The target is the archaeal small ribosomal subunit protein uS17: MARDIGLNVPVPETDCSDVNCPFHGTLPVRGQVITGKVVSDKMTGSIVVQRDYLHFVRKYQRYEKRSSKIHAHNPPCLHARVGDMVSIAECRPISKTKTYVVVEVNRS

The starting nanobody, numbered sequentially along its chain: QVQLVESGGGLVQAGGSLRLSCAASGFDHEIEKEAWYRQAPGKEREWVAAIYPITGTTKYADSVKGRFTISRDNAKNTVYLQMNSLKPEDTAVYYCYVLSNRFYWGQGTQVTVSA

Predicted structure:
């Protein structure tokens, strides 16, 4: 039974038993949500997300595209894979480097 | 204040075309994602298409690939859904869906495709 996570995001179609799932476990999420492409899914329950963003460069008075990599928790009910686009929400640290969780997936 | 204004729905015969629009205004943050969802009577709301404005990446549900095209006008902050080769099973309320720091939904526009 999925719970309301306070983000107006559609509930996943499948259930899971992951205590760190925001929908089926107890992990609270914060309101800031960002997007990116999954570039690694090799570790159980984790993904690496590449986030592209625009950075204003004052010297040139223009925006430049930049990117960073973010580690996120990957609940089984969402099961994001390399190539998917994901929306990730900030949460409490699940591990030293993992402070985001997947809340939405658009398959490749 | 955030506003999403949807338009372009209506009644059309199978094989026909419609273009939906969703004008977005009042956002204080960059728009991360724009998408269309639809909900047919007695069914759950389903994702149709998405566009990620920063990269221009588009994604489509398998049921609409090759028939529907999502696009945007960056100057107007308006997202479009061009729907071609419409089928009766495309009949649904179509919702605009925007991610900008948080998720926002439009009010929906009815699309009805007659046999």
């Amino acid at each position: 039974m999925a719970r309301d996570i306070g983000l107006n995001v559609p509930v996943p179609e499948t259930d899971c038993s992951d205590v760190n799932c925001p929908f089926h476990g107890t992990l609270p999420v914060r309101g800031q949500v960002i997007t990116g492409k999954v570039v690694s899914d090799k570790m159980t329950g984790s993904i690496v997300v590449q986030r592209d963003y625009l950075h204003f460069v004052r010297k040139y008075q223009r925006y430049e595209k930049r990117s960073s990599k973010i580690h996120a928790h990957n609940p089984p009910c969402l099961h994001a894979r390399v190539g998917d686009m994901v929306s990730i929400a900030e949460c409490r640290p699940i591990s030293k480097t993992k402070t985001y969780v997947v809340v939405e997936v658009n398959r490749s | 204040q955030v506003q999403l204004v949807e338009s372009g729905g209506g009644l059309v015969q199978a094989g026909g075309s419609l273009r939906l629009s969703c004008a977005a205004s009042g956002f204080d943050h960059e728009i991360e994602k724009e998408a269309w969802y639809r909900q047919a009577p007695g069914k759950e709301r389903e994702w149709v298409a998405a566009i990620y404005p920063i990269t221009g990446t588009t994604k489509y549900a398998d049921s609409v690939k090759g028939r529907f095209t999502i696009s945007r006008d960056n100057a107007k902050n308006t997202v479009y859904l061009q729907m071609n080769s419409l089928k009766p099973e495309d009949t649904a309320v179509y919702y605009c869906y925007v991610l900008s720091n948080r998720f926002y939904w439009g009010q929906g526009t009815q699309v009805t495709v007659s046999a």

All structures here are computed, and every verdict on binding rests on prediction rather than measurement.

What do N101S and F103I in the binder's CDR3 do?

Result: The variant outperforms the start in silico and becomes the best design so far. Ser101 keeps the backbone hydrogen bond to target Val33. Ile103 covers less surface than phenylalanine but adds a backbone hydrogen bond to target Asn8, so a compact side chain may sit better against this loop. Neither replacement is tested alone.

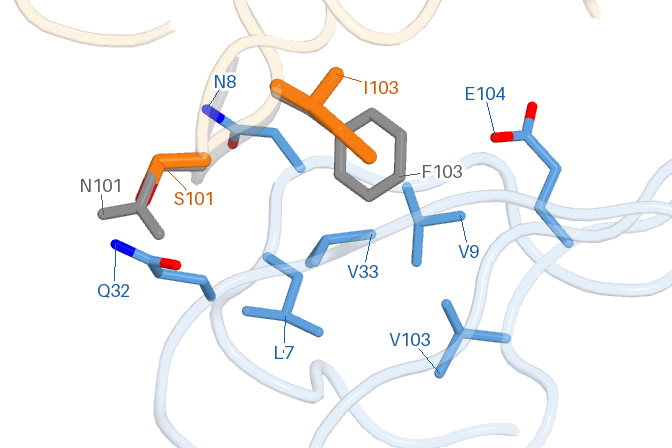
F103I and N101S near target Asn8, Val9 and Val33, with old side chains gray, new ones orange and target residues blue. Each close-up shows one of several predicted models, with close polar atoms joined by dashes; only those that persist from model to model count as bonds in the text.

What follows from E32P and K33H in CDR1, with Y97F in CDR3?

Result: A far weaker binder is expected, and no reliable pose emerges. Binder Glu32 and Lys33 formed salt bridges with target Arg51 and Glu104, and Tyr97 hydrogen-bonded to that glutamate. Removing both charges and the hydroxyl together probably costs too much.

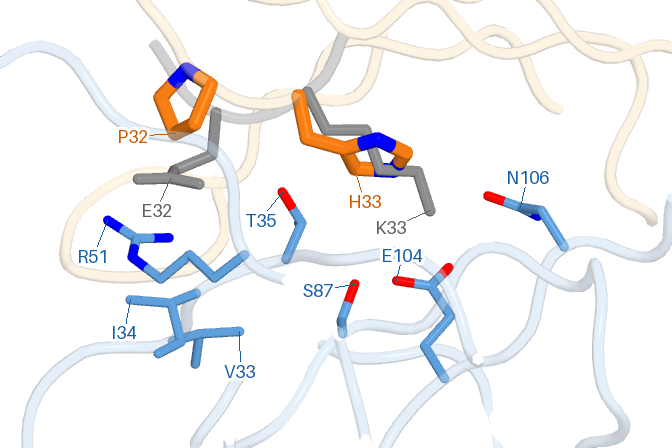
E32P and K33H laid onto the earlier pose, near target Thr35, Arg51 and Glu104.

How does Y52W in CDR2 fare?

Result: It outperforms the best design so far in silico and is carried forward. Tyrosine lay against target Thr35 and Met85 and hydrogen-bonded to Asn106. Tryptophan rests on all of them and hydrogen-bonds to Thr35, as binder Glu32 loses a bond there. This replacement stands alone, and its broader ring plausibly covers these strands better.

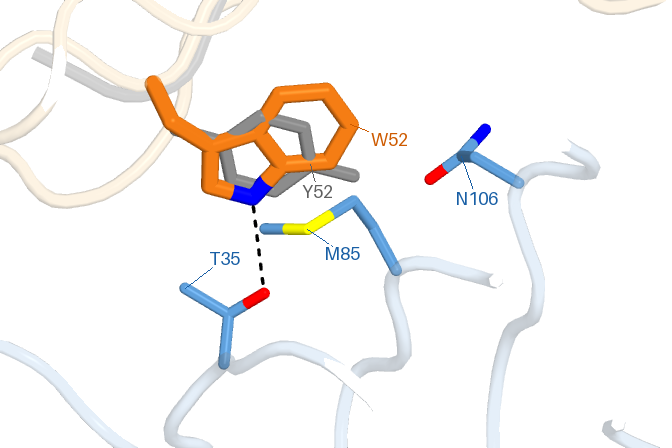
Y52W beside target Thr35, Met85 and Asn106.

What about Y97R and R102P in CDR3?

Result: The variant underperforms badly in silico, without a dependable pose. Arginine could in principle pair with target Glu104, as binder Tyr97 did through its hydroxyl, but may fit poorly. Binder Arg102 only grazed target Gly31, though proline could distort the loop regardless.

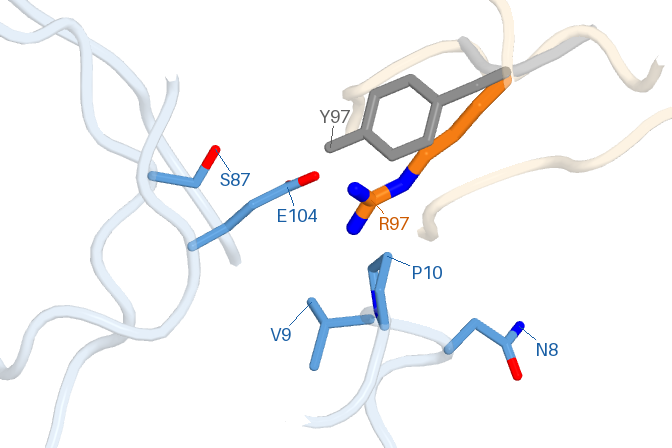
Y97R laid onto the earlier pose, near target Pro10 and Glu104.

How do T55V in CDR2 and S101T and I103F in CDR3 compare?

Result: Expect a weaker binder. Val55 still touches target Asp52, and Thr101 keeps the backbone bond to target Val33. Phe103 regains its wider contact but loses the bond to target Asn8, while binder Trp52 loses its bond to target Thr35. Those hydrogen bonds may matter more than the added surface.

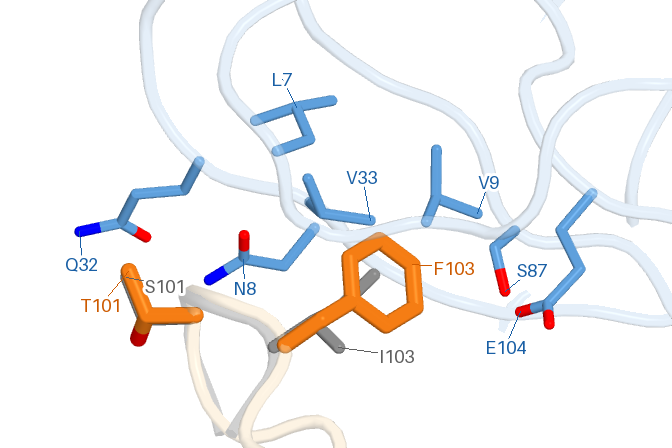
I103F and S101T near target Asn8, Gln32 and Val33.

What happens with E32Y in CDR1 and L99W in CDR3?

Result: In silico, this variant falls far behind, and its placement is uncertain. Tyrosine cannot reproduce the salt bridge to target Arg51. Tryptophan may also crowd the spot where leucine met target Val33 and Thr35.

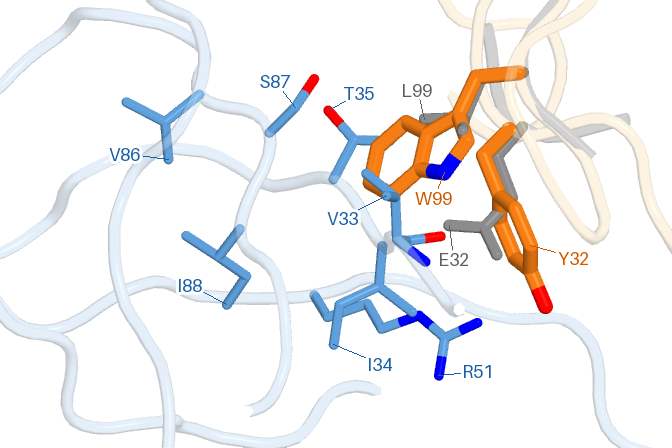
L99W and E32Y laid onto the earlier pose, near target Val33, Thr35 and Arg51.

Where do W52Y in CDR2 and I103L in CDR3 lead?

Result: The variant is expected to be a much weaker binder. Tyr52 hydrogen-bonds to target Asn106 instead of Thr35, undoing the earlier gain. Leu103 retains contact with target Val9 but loses Asn8, suggesting that branching matters as well as size.

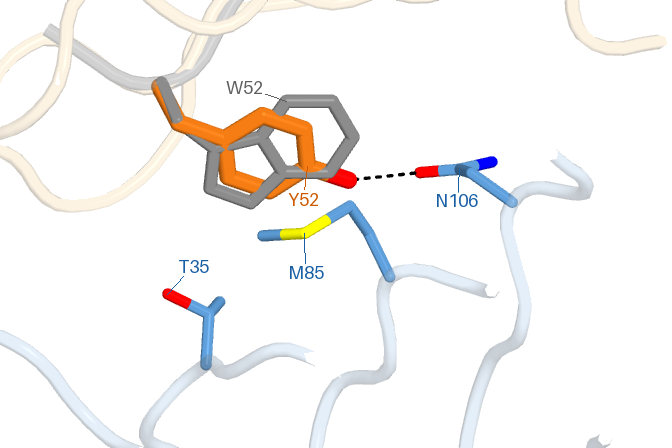
W52Y beside target Thr35, Met85 and Asn106.

What is the effect of I54T and K59M in CDR2, with I103R in CDR3?

Result: The design underperforms severely in silico and has no trustworthy pose. Threonine offers less nonpolar surface to target Tyr53 and Leu54, and arginine brings charge where isoleucine met target Val9. Binder Lys59, which lay along target Met85 and Ser108, also changes, so the cause is unresolved.

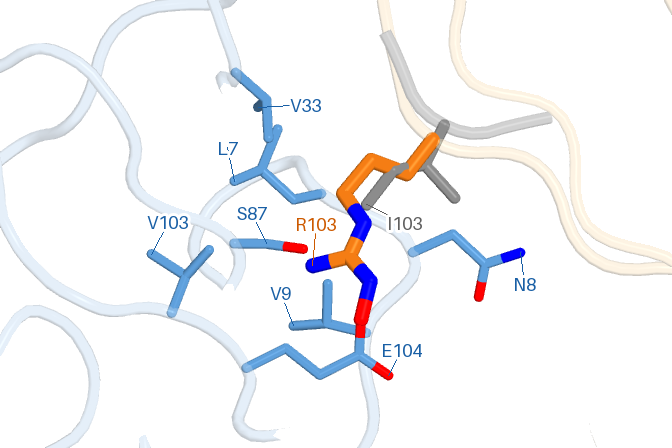
I103R near target Leu7, Asn8, Val9 and Val33.

How do K33H in CDR1 and Y97K and S101N in CDR3 perform?

Result: Weaker binding is predicted. His33 loses the salt bridge to target Glu104 and the hydrogen bond to Asn106. Lys97 takes over the salt bridge, and Asn101 preserves the backbone bond to target Val33. Supplying the charge from another position apparently does not make up for the losses.

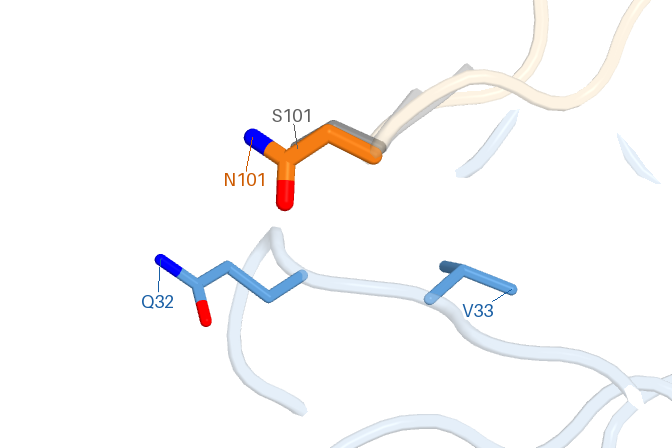
S101N beside target Gln32 and Val33.

What comes of Y97M, L99G and S101N in CDR3?

Result: This variant is expected to be a stronger binder, and all three replacements are kept. Met97 only brushes target Glu104, Gly99 gives up leucine's contacts, and Asn101 holds the backbone bond. Binder Ile103 leaves target Asn8 and Val9, so that loop contact seems dispensable here. Meanwhile, binder Lys33 gains target Thr35 and a hydrogen bond to Ser87, and framework Tyr37 settles against target Glu104. Less bulk may let these neighbors approach, though no single replacement can be credited.

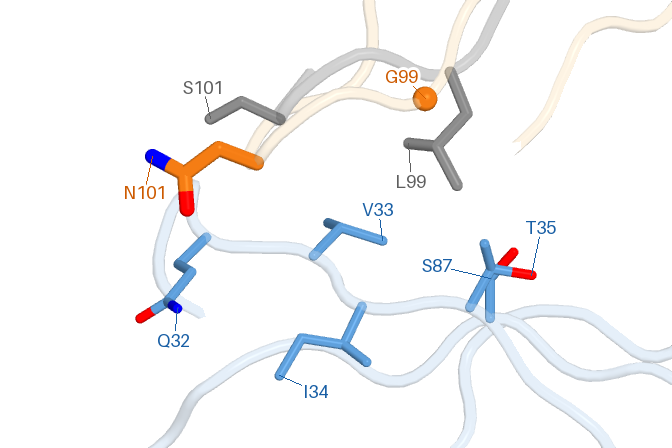
S101N and L99G near target Val33, Thr35 and Ser87.

What do W52K and I54E in CDR2 do alongside I103V in CDR3?

Result: The variant greatly underperforms the new best design in silico, with no convincing pose. Lysine removes the ring covering target Thr35 and Met85, and glutamate may be repelled by target Asp52. Valine shortens the binder side chain now resting on target Val33.

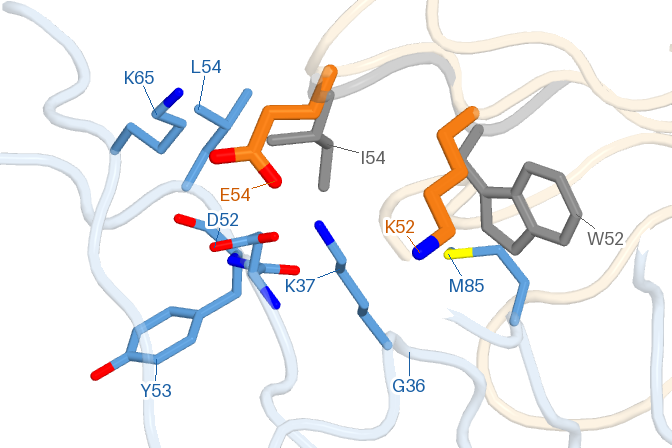
W52K and I54E laid onto the earlier pose, near target Asp52, Tyr53 and Met85.

How about K59R in CDR2, with M97S and R102K in CDR3?

Result: It performs about the same in silico and is not adopted. Arg59 adds hydrogen bonds to the target backbone at Gly83 and Arg107, but nears the like charge of target Lys37, which may offset them. Ser97 and Lys102 contribute little contact, much like their predecessors.

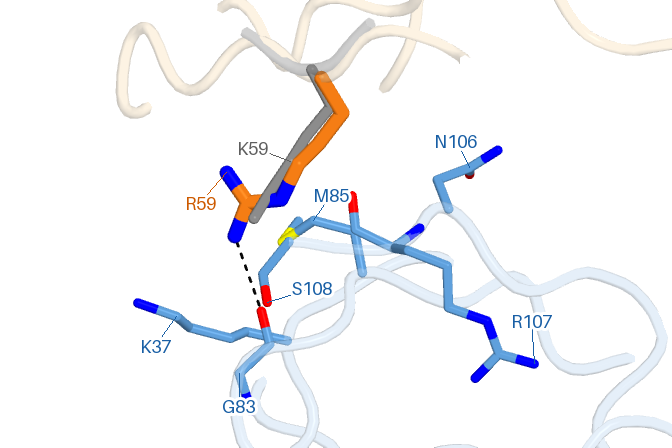
K59R near target Lys37, Gly83 and Arg107.

What changes with D28T and E30I in CDR1 and T55Y in CDR2?

Result: The variant is expected to bind more weakly. Binder position 28 has no lasting contact either way, and Ile30 loses glutamate's hydrogen bond to the backbone of target Leu54. Tyr55 bonds to the target backbone at Thr35, Gln50 and Asp52, but binder Lys33 and Trp52 lose their bonds to target Ser87 and Thr35. The new ring may unsettle established contacts.

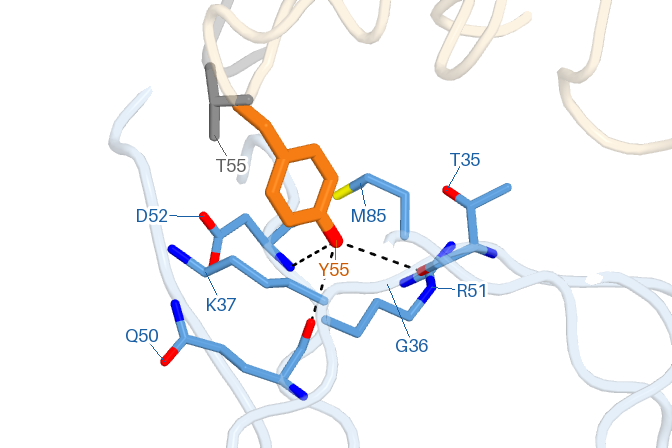
T55Y near target Thr35, Gln50 and Asp52.

How do W52Y and T57I in CDR2 fare together?

Result: They underperform by a wide margin in silico, leaving the pose in doubt. Both binder positions touched target Met85. Losing tryptophan is a likely cause, although isoleucine's extra bulk may contribute.

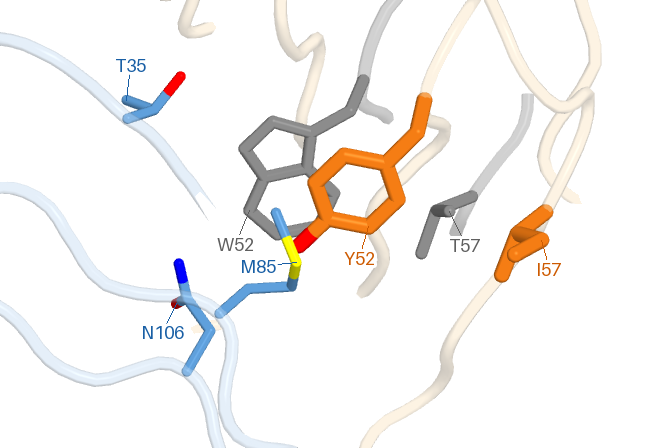
W52Y and T57I near target Thr35, Met85 and Asn106.

What happens with K33R, W52K and I103L, one in each CDR?

Result: A much weaker binder is predicted, with no settled pose. Arginine keeps the charge but may not fit lysine's network with target Ser87, Glu104 and Asn106. The binder also loses its ring at 52 and reshapes its contact with target Val33.

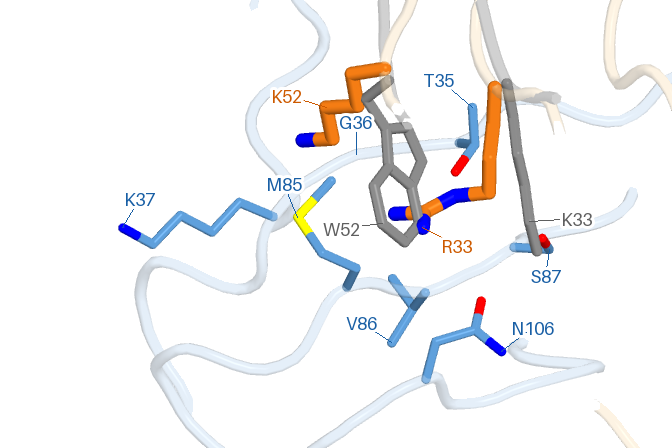
K33R and W52K laid onto the earlier pose, near target Thr35, Ser87 and Asn106.

What is the outcome of E32L in CDR1, T57V in CDR2 and I103L in CDR3?

Result: This variant underperforms heavily in silico and cannot be placed reliably. Leu32 cannot form the salt bridge with target Arg51, a plausible cause. The subtler changes beside target Met85 and Val33 may add to the loss.

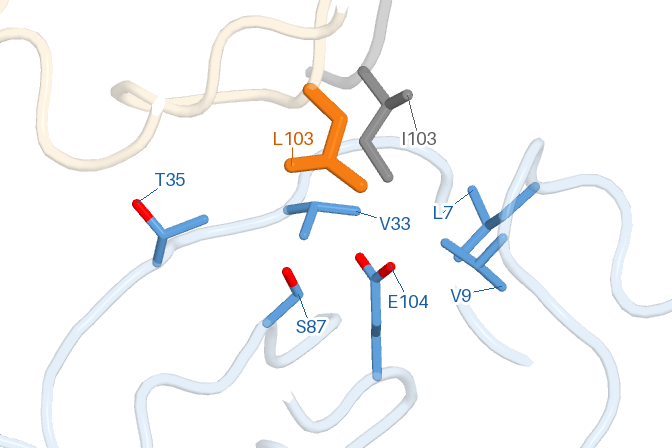
I103L near target Val9, Val33 and Thr35.

The best design overall carries Y52W, Y97M, L99G and F103I, with position 101 back to asparagine. It far outperforms the start in silico, and its interface is confidently predicted: QVQLVESGGGLVQAGGSLRLSCAASGFDHEIEKEAWYRQAPGKEREWVAAIWPITGTTKYADSVKGRFTISRDNAKNTVYLQMNSLKPEDTAVYYCMVGSNRIYWGQGTQVTVSA

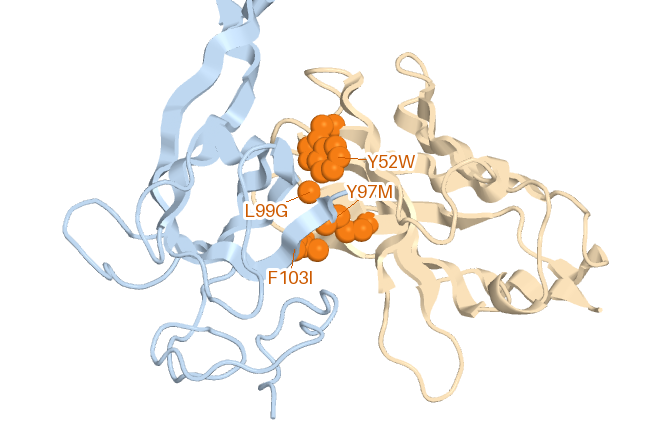
The final complex, with the target pale blue, the binder pale orange and side chains that differ from the start as orange spheres.

For this target, the predictions favor tryptophan at binder position 52, covering target Thr35, Met85 and Asn106. They also favor Glu32 opposite target Arg51, and Lys33 reaching target Ser87, Glu104 and Asn106. Nonpolar Ile54 and Ile103 suit target Tyr53 and Val33 respectively, while position 101 bonds through its backbone and accepts serine or asparagine. Framework Tyr37, Trp47 and Trp105 extend the interface, and positions 97 and 99 need little direct contact.

The predictions discourage removing the charges at binder positions 32 and 33, replacing Trp52, making 54 or 103 polar, putting positive charge at 97, and adding bulk at 55 or 99. Only the advantage of tryptophan over tyrosine at 52 is tested in isolation; the other preferences are inferred from combined replacements and modelled contacts.